The starting design was an antibody Fv resting against a mostly helical surface of a DUF559 domain-containing protein from Sphingomonas. All structures and binding effects described here were predicted by computer, not measured experimentally.

Target sequence: MKLEGSIPGRDNAKRLRKQMTPPEIALWLALRANEEGLRFRRQHAAGLYVLDFYCAPARLAIEVDGEAHNHGKRPERDAAREAWLTAQNIQVLRYPTREMLVNLDDVIRQITSVALQRRTIIES

Starting design: VH: EVQLVQSGAEVKKPGSSVKVSCKASGGNFKYSSISWVRQAPGQGLEWMGGISPLGGKANYAQKFQGRVTITADESTSTAYMELSSLRSEDTAVYYCARRVYTESKPYSGSWGQGTLVTVSS VL: NFMLTQPHSVSESPGKTVTISCTRSSGSIGDGYVYWYQQRPGSAPTTVIYRDSKRMSGVPDRFSGSIDSSSNSASLTISGLKTEDEADYYCQSKDYSTRAYVFGGGTKLTVL

Predicted structure:
């Protein structure tokens, strides 16, 4: 099953890609350089939502949470988003921005491992 | 394009302290990881500790815990390593090493030229 | 922290291939990325391999890094050896539990 974003979600993805923070850029560059054939997209539109990074072969989303802006925590909205993503067989890995800068190698290794695992399961 | 320039060689007496600087250019200093590595004459590389300026907290090798202090100053793009209670076996070349990300590369790493610290009476 | 063990020295003739091993004493070699550094006499080290197998910009493609889970080791392989490859080589990895970096003891490569 192929995941496609809605028209509003696609417009938001284009706008948000212009505003990537340095930690998000660093992760993006590392994910682009993978040698495992894992193709990541940034600011990917998925239904009514925008995913920071998405790997379609693995149905895996990566979210980078800013430390300074936790006011957007809306439990009911977050639960609906998570439920919708789970229903699409999309797993989400979440990392705070600080973890990216301190442990980028570890983050890349975890993402790659999970993505390879999921791709194998999905293709079987 | 990422360069690290360290302070000059020092001769110190036992029991004193030394503070070595490492000035970075190129790349975003805030989003780098700076390590300090030493090499005694004829010996291998030994990690002393490191710091990420955004992370704020230095991490130290157990061997040096209590004697080493690593700091970073974002306004001058400079990292510092201070080693106290110097002994003759602390005679070594001290290196800073930096991992930094750039817009065009997924990884950028460089080493300073090294700072010889000689501890003798 | 775990230890990384390298042979003290290796030697080989120009044009040949050498492999320098880096064996992790406890935990899995795959738990953290392995880096390789080259140090020529009188000079600071330089990074030649990052994240297990990726070459730094400007490093010839005859340098390669690999991981072998069955022997719990990493390897640096240099093919088409040149006299300019004569140097000390260090592997390095991270102990995730302590967040400490660990260097191997170093390997002196002699090109005869």
């Amino acid at each position: 099953m192929k995941l496609e974003g809605s028209i509003p979600g696609r417009d938001n993805a284009k706008r948000l890609r212009k505003q990537m923070t340095p930690p998000e850029i660093a992760l993006w560059l590392a994910l682009r350089a993978n040698e495992e054939g894992l193709r990541f997209r940034r600011q990917h539109a998925a239904g009514l939502y925008v995913l920071d990074f998405y790997c379609a072969p693995a149905r895996l989303a990566i979210e980078v949470d800013g430390e300074a802006h936790n006011h957007g925590k809306r439990p009911e909205r977050d639960a609906a988003r998570e439920a919708w993503l789970t229903a699409q067989n999309i797993q989400v890995l979440r990392y705070p921005t600080r973890e990216m800068l301190v442990n980028l190698d570890d983050v890349i290794r975890q993402i790659t491992s999970v993505a390879l695992q999921r791709r194998t399961i999905i293709e079987s | 394009e990422v360069q690290l320039v360290q302070s000059g060689a020092e001769v110190k007496k036992p029991g004193s302290s030394v503070k070595v600087s490492c000035k970075a250019s190129g790349g975003n200093f805030k989003y780098s990881s700076i390590s300090w590595v030493r090499q005694a004459p004829g010996q291998g590389l030994e990690w002393m500790g490191g710091i990420s300026p955004l992370g704020g907290k230095a991490n130290y090798a157990q061997k040096f815990q209590g004697r080493v202090t690593i700091t970073a100053d974002e306004s001058t793009s400079t990292a510092y390593m201070e080693l106290s209670s110097l002994r003759s076996e602390d005679t070594a070349v001290y290196y800073c090493a930096r991992r930094v990300y750039t817009e065009s590369k997924p990884y950028s790493g460089s080493w300073g030229q090294g700072t010889l610290v000689t501890v003798s009476s | 922290n775990f230890m990384l063990t390298q042979p003290h020295s290796v030697s080989e003739s120009p044009g040949k291939t050498v492999t320098i091993s880096c064996t992790r004493s406890s935990g899995s070699i795959g738990d953290g990325y392995v880096y390789w550094y080259q140090q020529r006499p009188g000079s600071a080290p330089t990074t030649v391999i990052y994240r297990d197998s990726k070459r730094m910009s400007g490093v010839p493609d005859r340098f390669s890094g690999s991981i072998d889970s069955s022997s719990n080791s990493a390897s640096l392989t240099i093919s088409g050896l040149k006299t300019e490859d004569e140097a000390d080589y260090y592997c390095q990895s991270k102990d995730y539990s302590t967040r400490a970096y660990v260097f191997g003891g170093g390997t002196k490569l002699t090109v005869l």

Numbering is sequential along each chain. Antibody residues are marked VH or VL, and unmarked residues belong to the target.

VH Tyr31, Leu54, Tyr101 and Pro106 covered a nonpolar target patch that included Pro22, Ala26, Leu29 and Leu101. Nearby, Asp105 formed salt bridges with VH Arg99 and VL Arg51 and a hydrogen bond with VL Tyr35. VL Lys54 paired with Glu35, and VL Lys94 with Asp106. Each mutant was compared with the parent sequence, meaning the best design up to that point.

Tyrosine in place of VL Gly32, with arginine in place of VL Tyr33, was predicted to impair binding severely. VL Tyr33 had lain against Asp105, Ile108 and Arg109, while the glycine only grazed Arg109. The mutant could not be placed reliably, so lost packing and repulsion from Arg109 were only possible explanations.

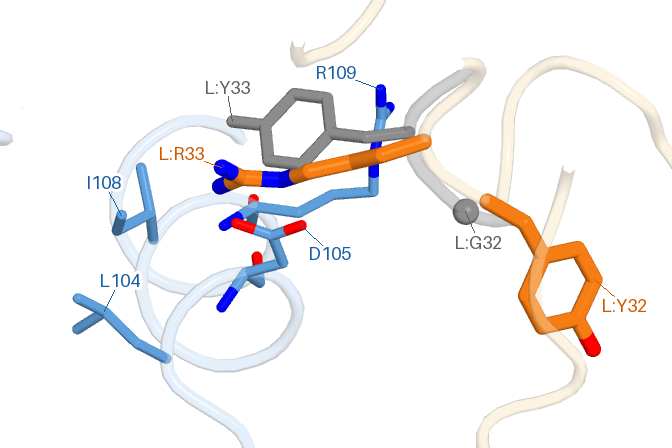
VL Gly32 to tyrosine and VL Tyr33 to arginine, overlaid on the parent pose near Asp105, Ile108 and Arg109, with old side chains gray, new ones orange and target residues blue. The close-ups each come from a single predicted structure, whose polar contacts are dashed; the text follows the consensus of the predictions, so the two can differ.

Isoleucine in place of VH Lys57 ranked about the same and was not kept. Neither side chain made lasting contact with the target.

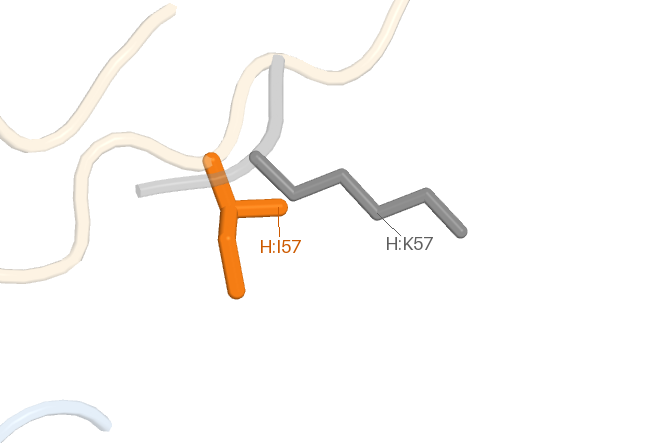
VH Lys57 to isoleucine, with no target residue close enough to draw.

With tyrosine in place of VL Asp31, predicted binding was essentially unchanged. Both residues merely brushed Arg109, apparently too lightly for the charge or the ring to matter.

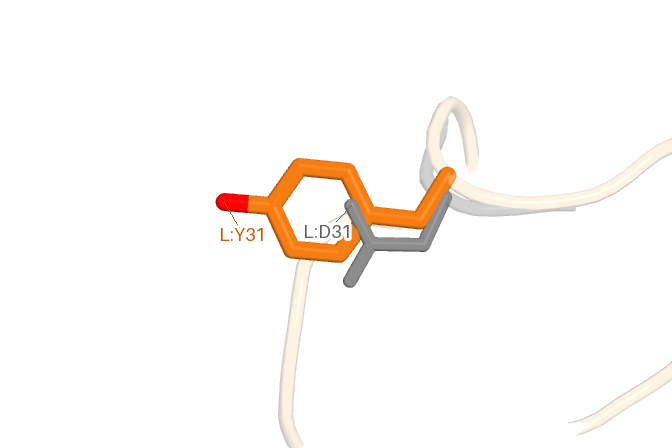
VL Asp31 to tyrosine, with no target residue within drawing range.

Asparagine in place of both VL Tyr35 and VL Arg51 made the antibody far less likely to bind, by the model. Both original residues had engaged Asp105. The short amides may have failed to fill that space, but no dependable pose emerged to show it.

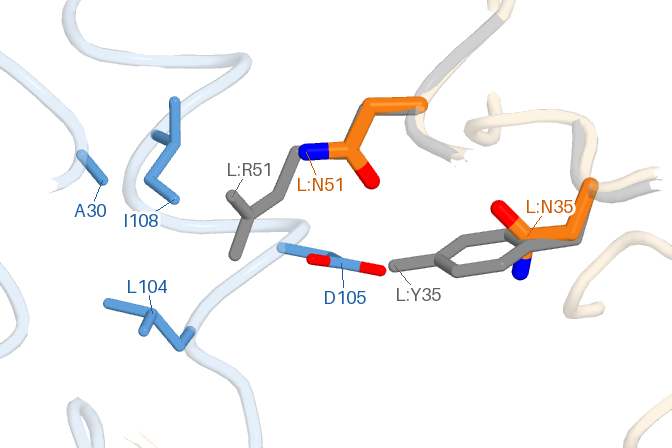
VL Tyr35 and VL Arg51 to asparagine, overlaid on the parent pose near Ala30, Asp105 and Ile108.

Glycine in place of VL Arg51, on its own, ranked far worse. The side chain that had paired with Asp105 was gone, and the pose became uncertain. Glycine also removes bulk and loosens the backbone, so the lost charge need not have been the cause.

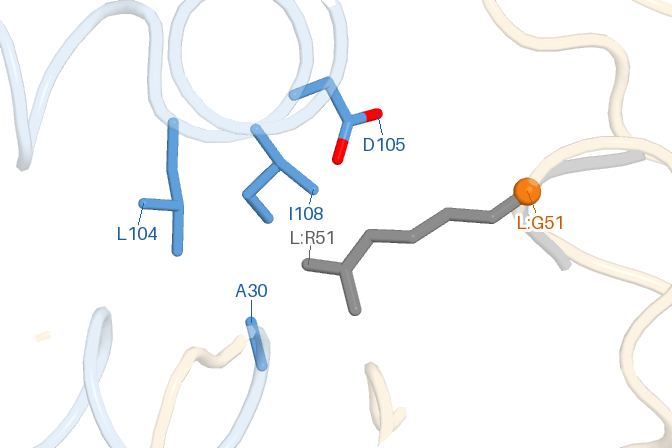
VL Arg51 to glycine, overlaid on the parent pose near Ala30, Leu104 and Asp105.

Arginine in place of VL Tyr96 was predicted to improve binding and entered the parent sequence. The tyrosine had rested on Asp106, whereas the arginine lay near the similarly charged Arg109. That contact did not explain the gain, though a positive charge may have suited the neighboring aspartates.

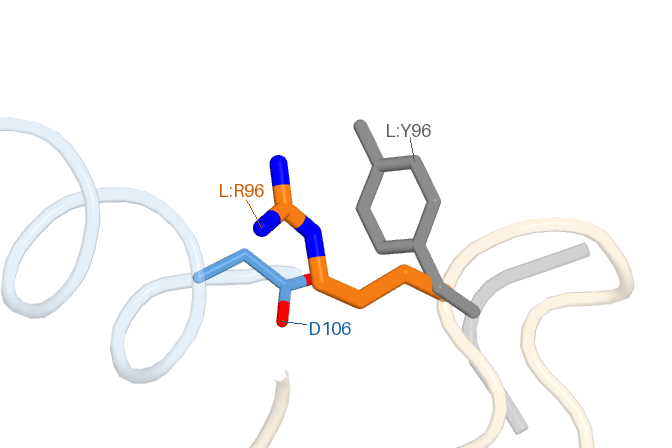
VL Tyr96 to arginine, beside Asp106.

Asparagine in place of VH Tyr31, plus serine in place of VH Arg99, was expected to hurt. The smaller residues gave up, respectively, packing on Pro22, Pro23 and Leu101 and a salt bridge to Asp105. The antibody shifted and VH Glu103 paired with Arg32, evidently without making up the loss.

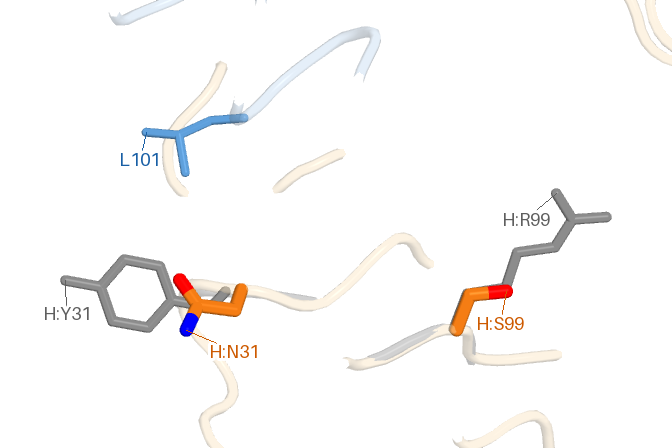
VH Tyr31 to asparagine and VH Arg99 to serine near Leu101, with the parent overlaid on the new pose.

A mutant with lysine in place of VH Ser52 and tryptophan in place of VL Asp31 was expected to be a much weaker binder. The lysine pressed on Val102, which the serine had scarcely reached, while the tryptophan only skimmed Asp106 and Arg109. The pose moved and packing on Ala26, Leu29 and Ile108 was lost, perhaps because of the added bulk.

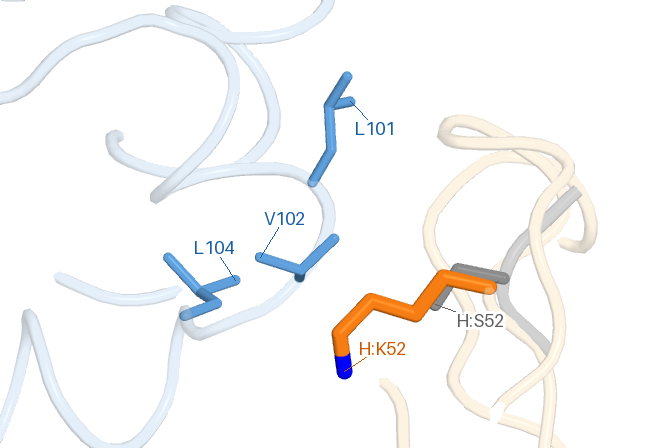
VH Ser52 to lysine near Leu101 and Val102, with the parent overlaid on the new pose.

Histidine in place of VL Tyr35 and lysine in place of VL Arg96 together ranked worse. Histidine kept the hydrogen bond to Asp105 but lost the larger ring's packing, and lysine, no longer close to Arg109, hardly met Asp106. Either mutation could have been responsible.

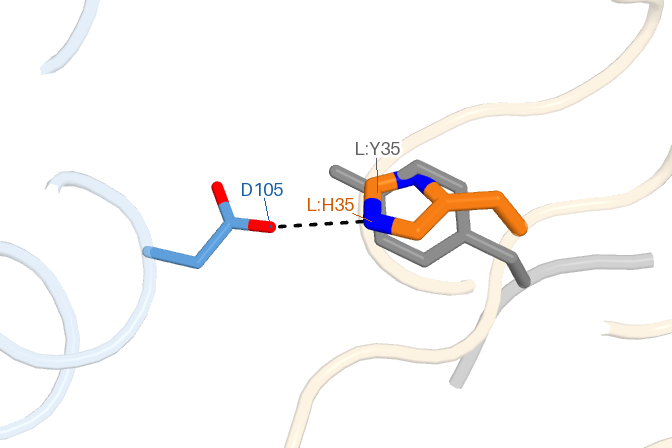
VL Tyr35 to histidine, beside Asp105.

Serine in place of VL Gly32, with glutamine in place of VL Arg51, was expected to help, and both were carried forward. The serine lightly touched Asp106 and Arg109, and glutamine reduced the Asp105 salt bridge to a glancing contact, so that bridge was dispensable here. As the antibody resettled, VH Tyr31 traded Pro23 and Leu101 for Ile25 and Ala26, and VH Leu54 reached Pro22. This repacking may have supplied the benefit.

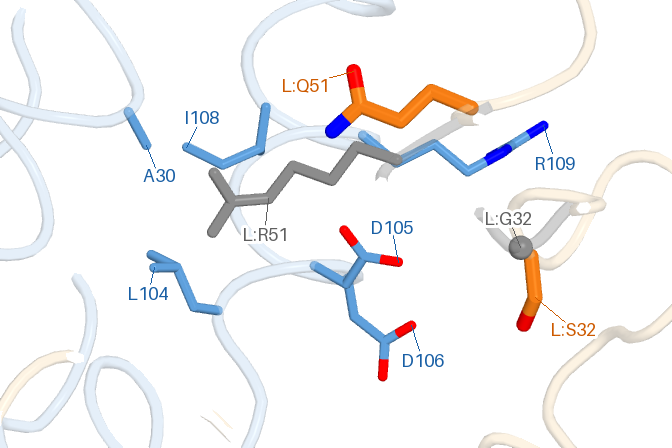
VL Gly32 to serine and VL Arg51 to glutamine, near Asp105, Asp106 and Arg109.

Putting leucine in place of both VH Tyr31 and VL Tyr33 was predicted to impair binding greatly. The VH ring had covered Pro22, Ile25, Ala26 and Leu29, and the VL ring Asp105 and Arg109. No trustworthy pose was found, possibly because branched leucine could not replace a broad, flat surface at one or both sites.

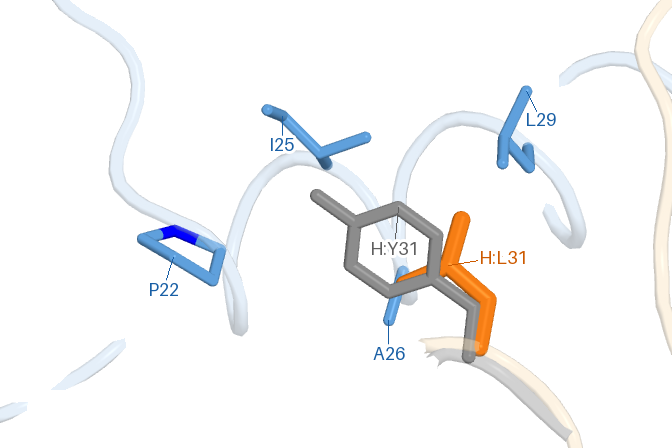
VH Tyr31 to leucine, overlaid on the parent pose near Pro22, Ile25, Ala26 and Leu29.

Tyrosine in place of both VH Glu103 and VL Ser32 ranked far worse. VH Tyr103 stayed against Leu29 but could not keep the salt bridge to Arg32, while VL Tyr32 leaned on Asp106 and the pose shifted. Both mutants carrying VL Tyr32 had now fared badly, suggesting crowding there, although neither isolated it.

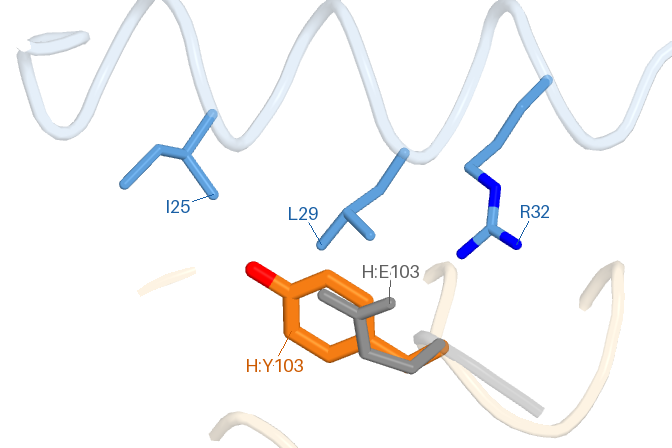
VH Glu103 to tyrosine, near Ile25, Leu29 and Arg32.

Tyrosine in place of VH Gly55, combined with lysine in place of VL Arg99, left predicted binding about level. Where glycine had just reached Leu101, the ring covered Arg98, Leu101 and Val102 and hydrogen-bonded to Arg98. The lysine avoided the like charge of Arg98 and stayed on Asn103, but lost Val102. Gains and losses may have cancelled, and the parent sequence stood.

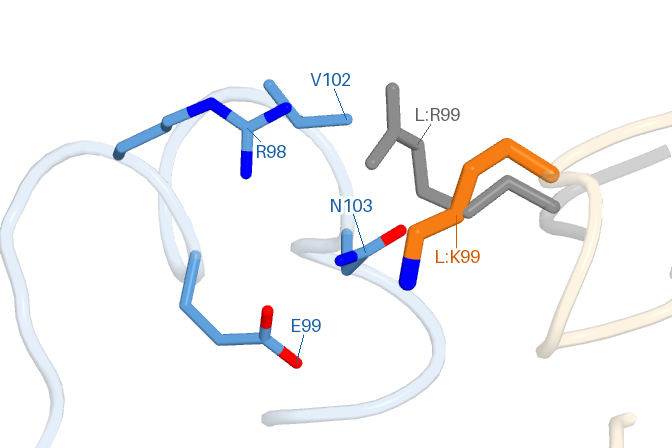
VL Arg99 to lysine, near Arg98, Val102 and Asn103.

By the model, phenylalanine in place of both VH Tyr101 and VL Tyr33 made binding much less likely. VH Phe101 moved from Leu29 and Ala30 to Ala26 and Leu104, and VL Phe33 kept its partners and added Ile108. VH Glu103 lost its bridge to Arg32 as VL Asp52 gained one to Arg109. These exchanges did not explain so large a drop, though at least one hydroxyl seemed to matter.

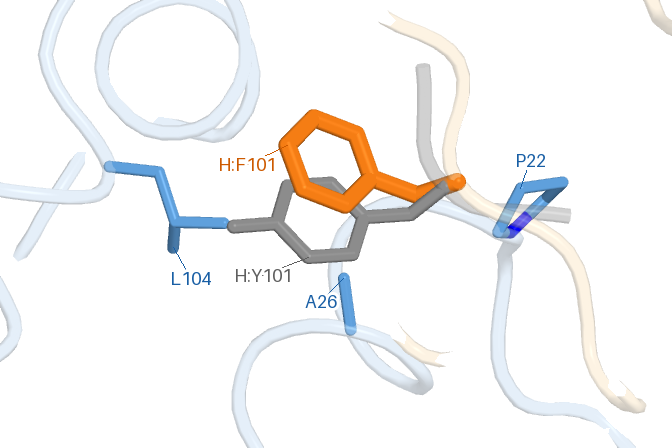
VH Tyr101 to phenylalanine near Ala26 and Leu104, with the parent overlaid on the new pose.

Phenylalanine in place of VH Glu103, with asparagine in place of VL Lys94, was expected to make little difference and was not kept. The phenylalanine still touched Leu29, and a backbone hydrogen bond to Arg32 replaced the salt bridge. The asparagine lost the lysine's links to Asn103 and Asp106. Neither salt bridge appeared essential, though new packing of VH Tyr101 on Ala33 may have compensated.

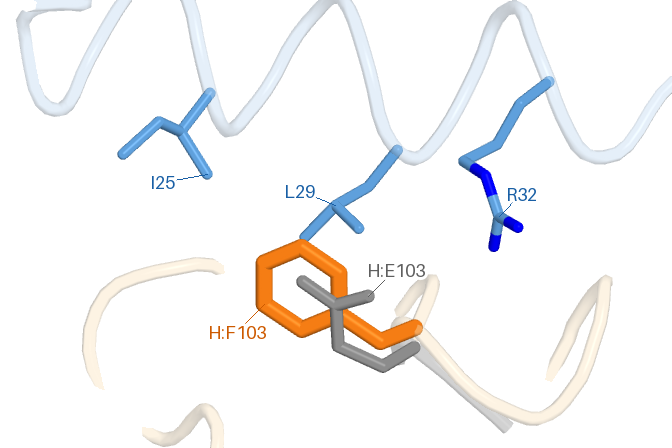
VH Glu103 to phenylalanine, near Ile25, Leu29 and Arg32.

Tyrosine in place of VH Gly55 and threonine in place of VH Pro106 gave what was expected to be a stronger binder, which became the parent sequence. The tyrosine turned a faint contact into packing on nonpolar Leu101 and Val102. The threonine gave up the proline's contact with Ala33, but VH Tyr101 took it over and hydrogen-bonded to Glu35, while VH Lys105 settled against Arg32. The added ring, the rearranged loop or both could have helped.

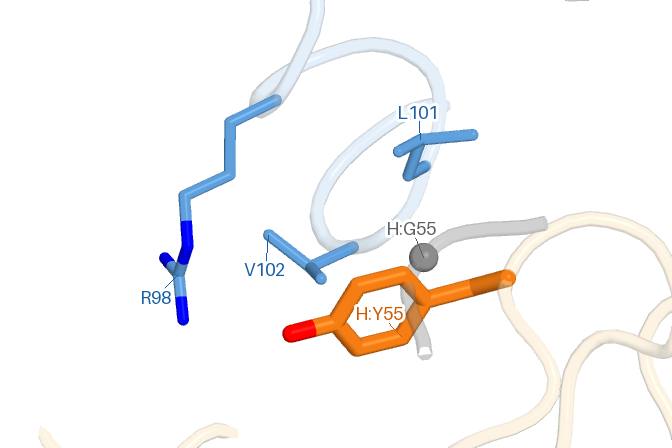
VH Gly55 to tyrosine, near Arg98, Leu101 and Val102.

That mutant was the best overall, ranking far better than the start, with a confidently predicted interface. It had acquired VH Tyr55 and Thr106, along with VL Ser32, Gln51 and Arg96.

Final design: VH: EVQLVQSGAEVKKPGSSVKVSCKASGGNFKYSSISWVRQAPGQGLEWMGGISPLYGKANYAQKFQGRVTITADESTSTAYMELSSLRSEDTAVYYCARRVYTESKTYSGSWGQGTLVTVSS VL: NFMLTQPHSVSESPGKTVTISCTRSSGSIGDSYVYWYQQRPGSAPTTVIYQDSKRMSGVPDRFSGSIDSSSNSASLTISGLKTEDEADYYCQSKDRSTRAYVFGGGTKLTVL

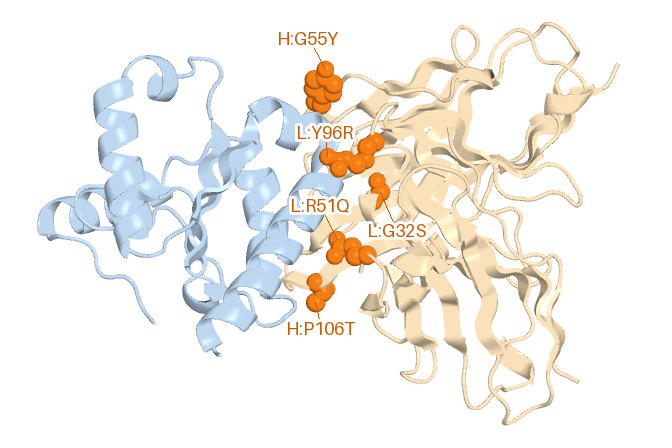
The final complex, with the target pale blue, the antibody pale orange and side chains that differ from the start as orange spheres.

The predictions favored broad rings and nonpolar side chains on the target's hydrophobic surface: VH Tyr31 over Pro22, Ile25, Ala26 and Leu29, VH Tyr101 over Leu29, Ala30 and Ala33, and VH Leu54 and VH Tyr55 around Leu101. They also favored surrounding Asp105 with VH Arg99, VL Tyr33 and VL Tyr35, and placing arginine at VL 96 beside Asp106. VL 51 accepted a long polar side chain, either arginine or, alongside VL Ser32, glutamine.

The clearest thing to avoid was glycine at VL 51. Less certainly, because the mutations came in pairs, the predictions disfavored bulky residues at VL 32 and VH 52, shortening VH Arg99, and replacing the tyrosines at VH 31, VH 101, VL 33 and VL 35.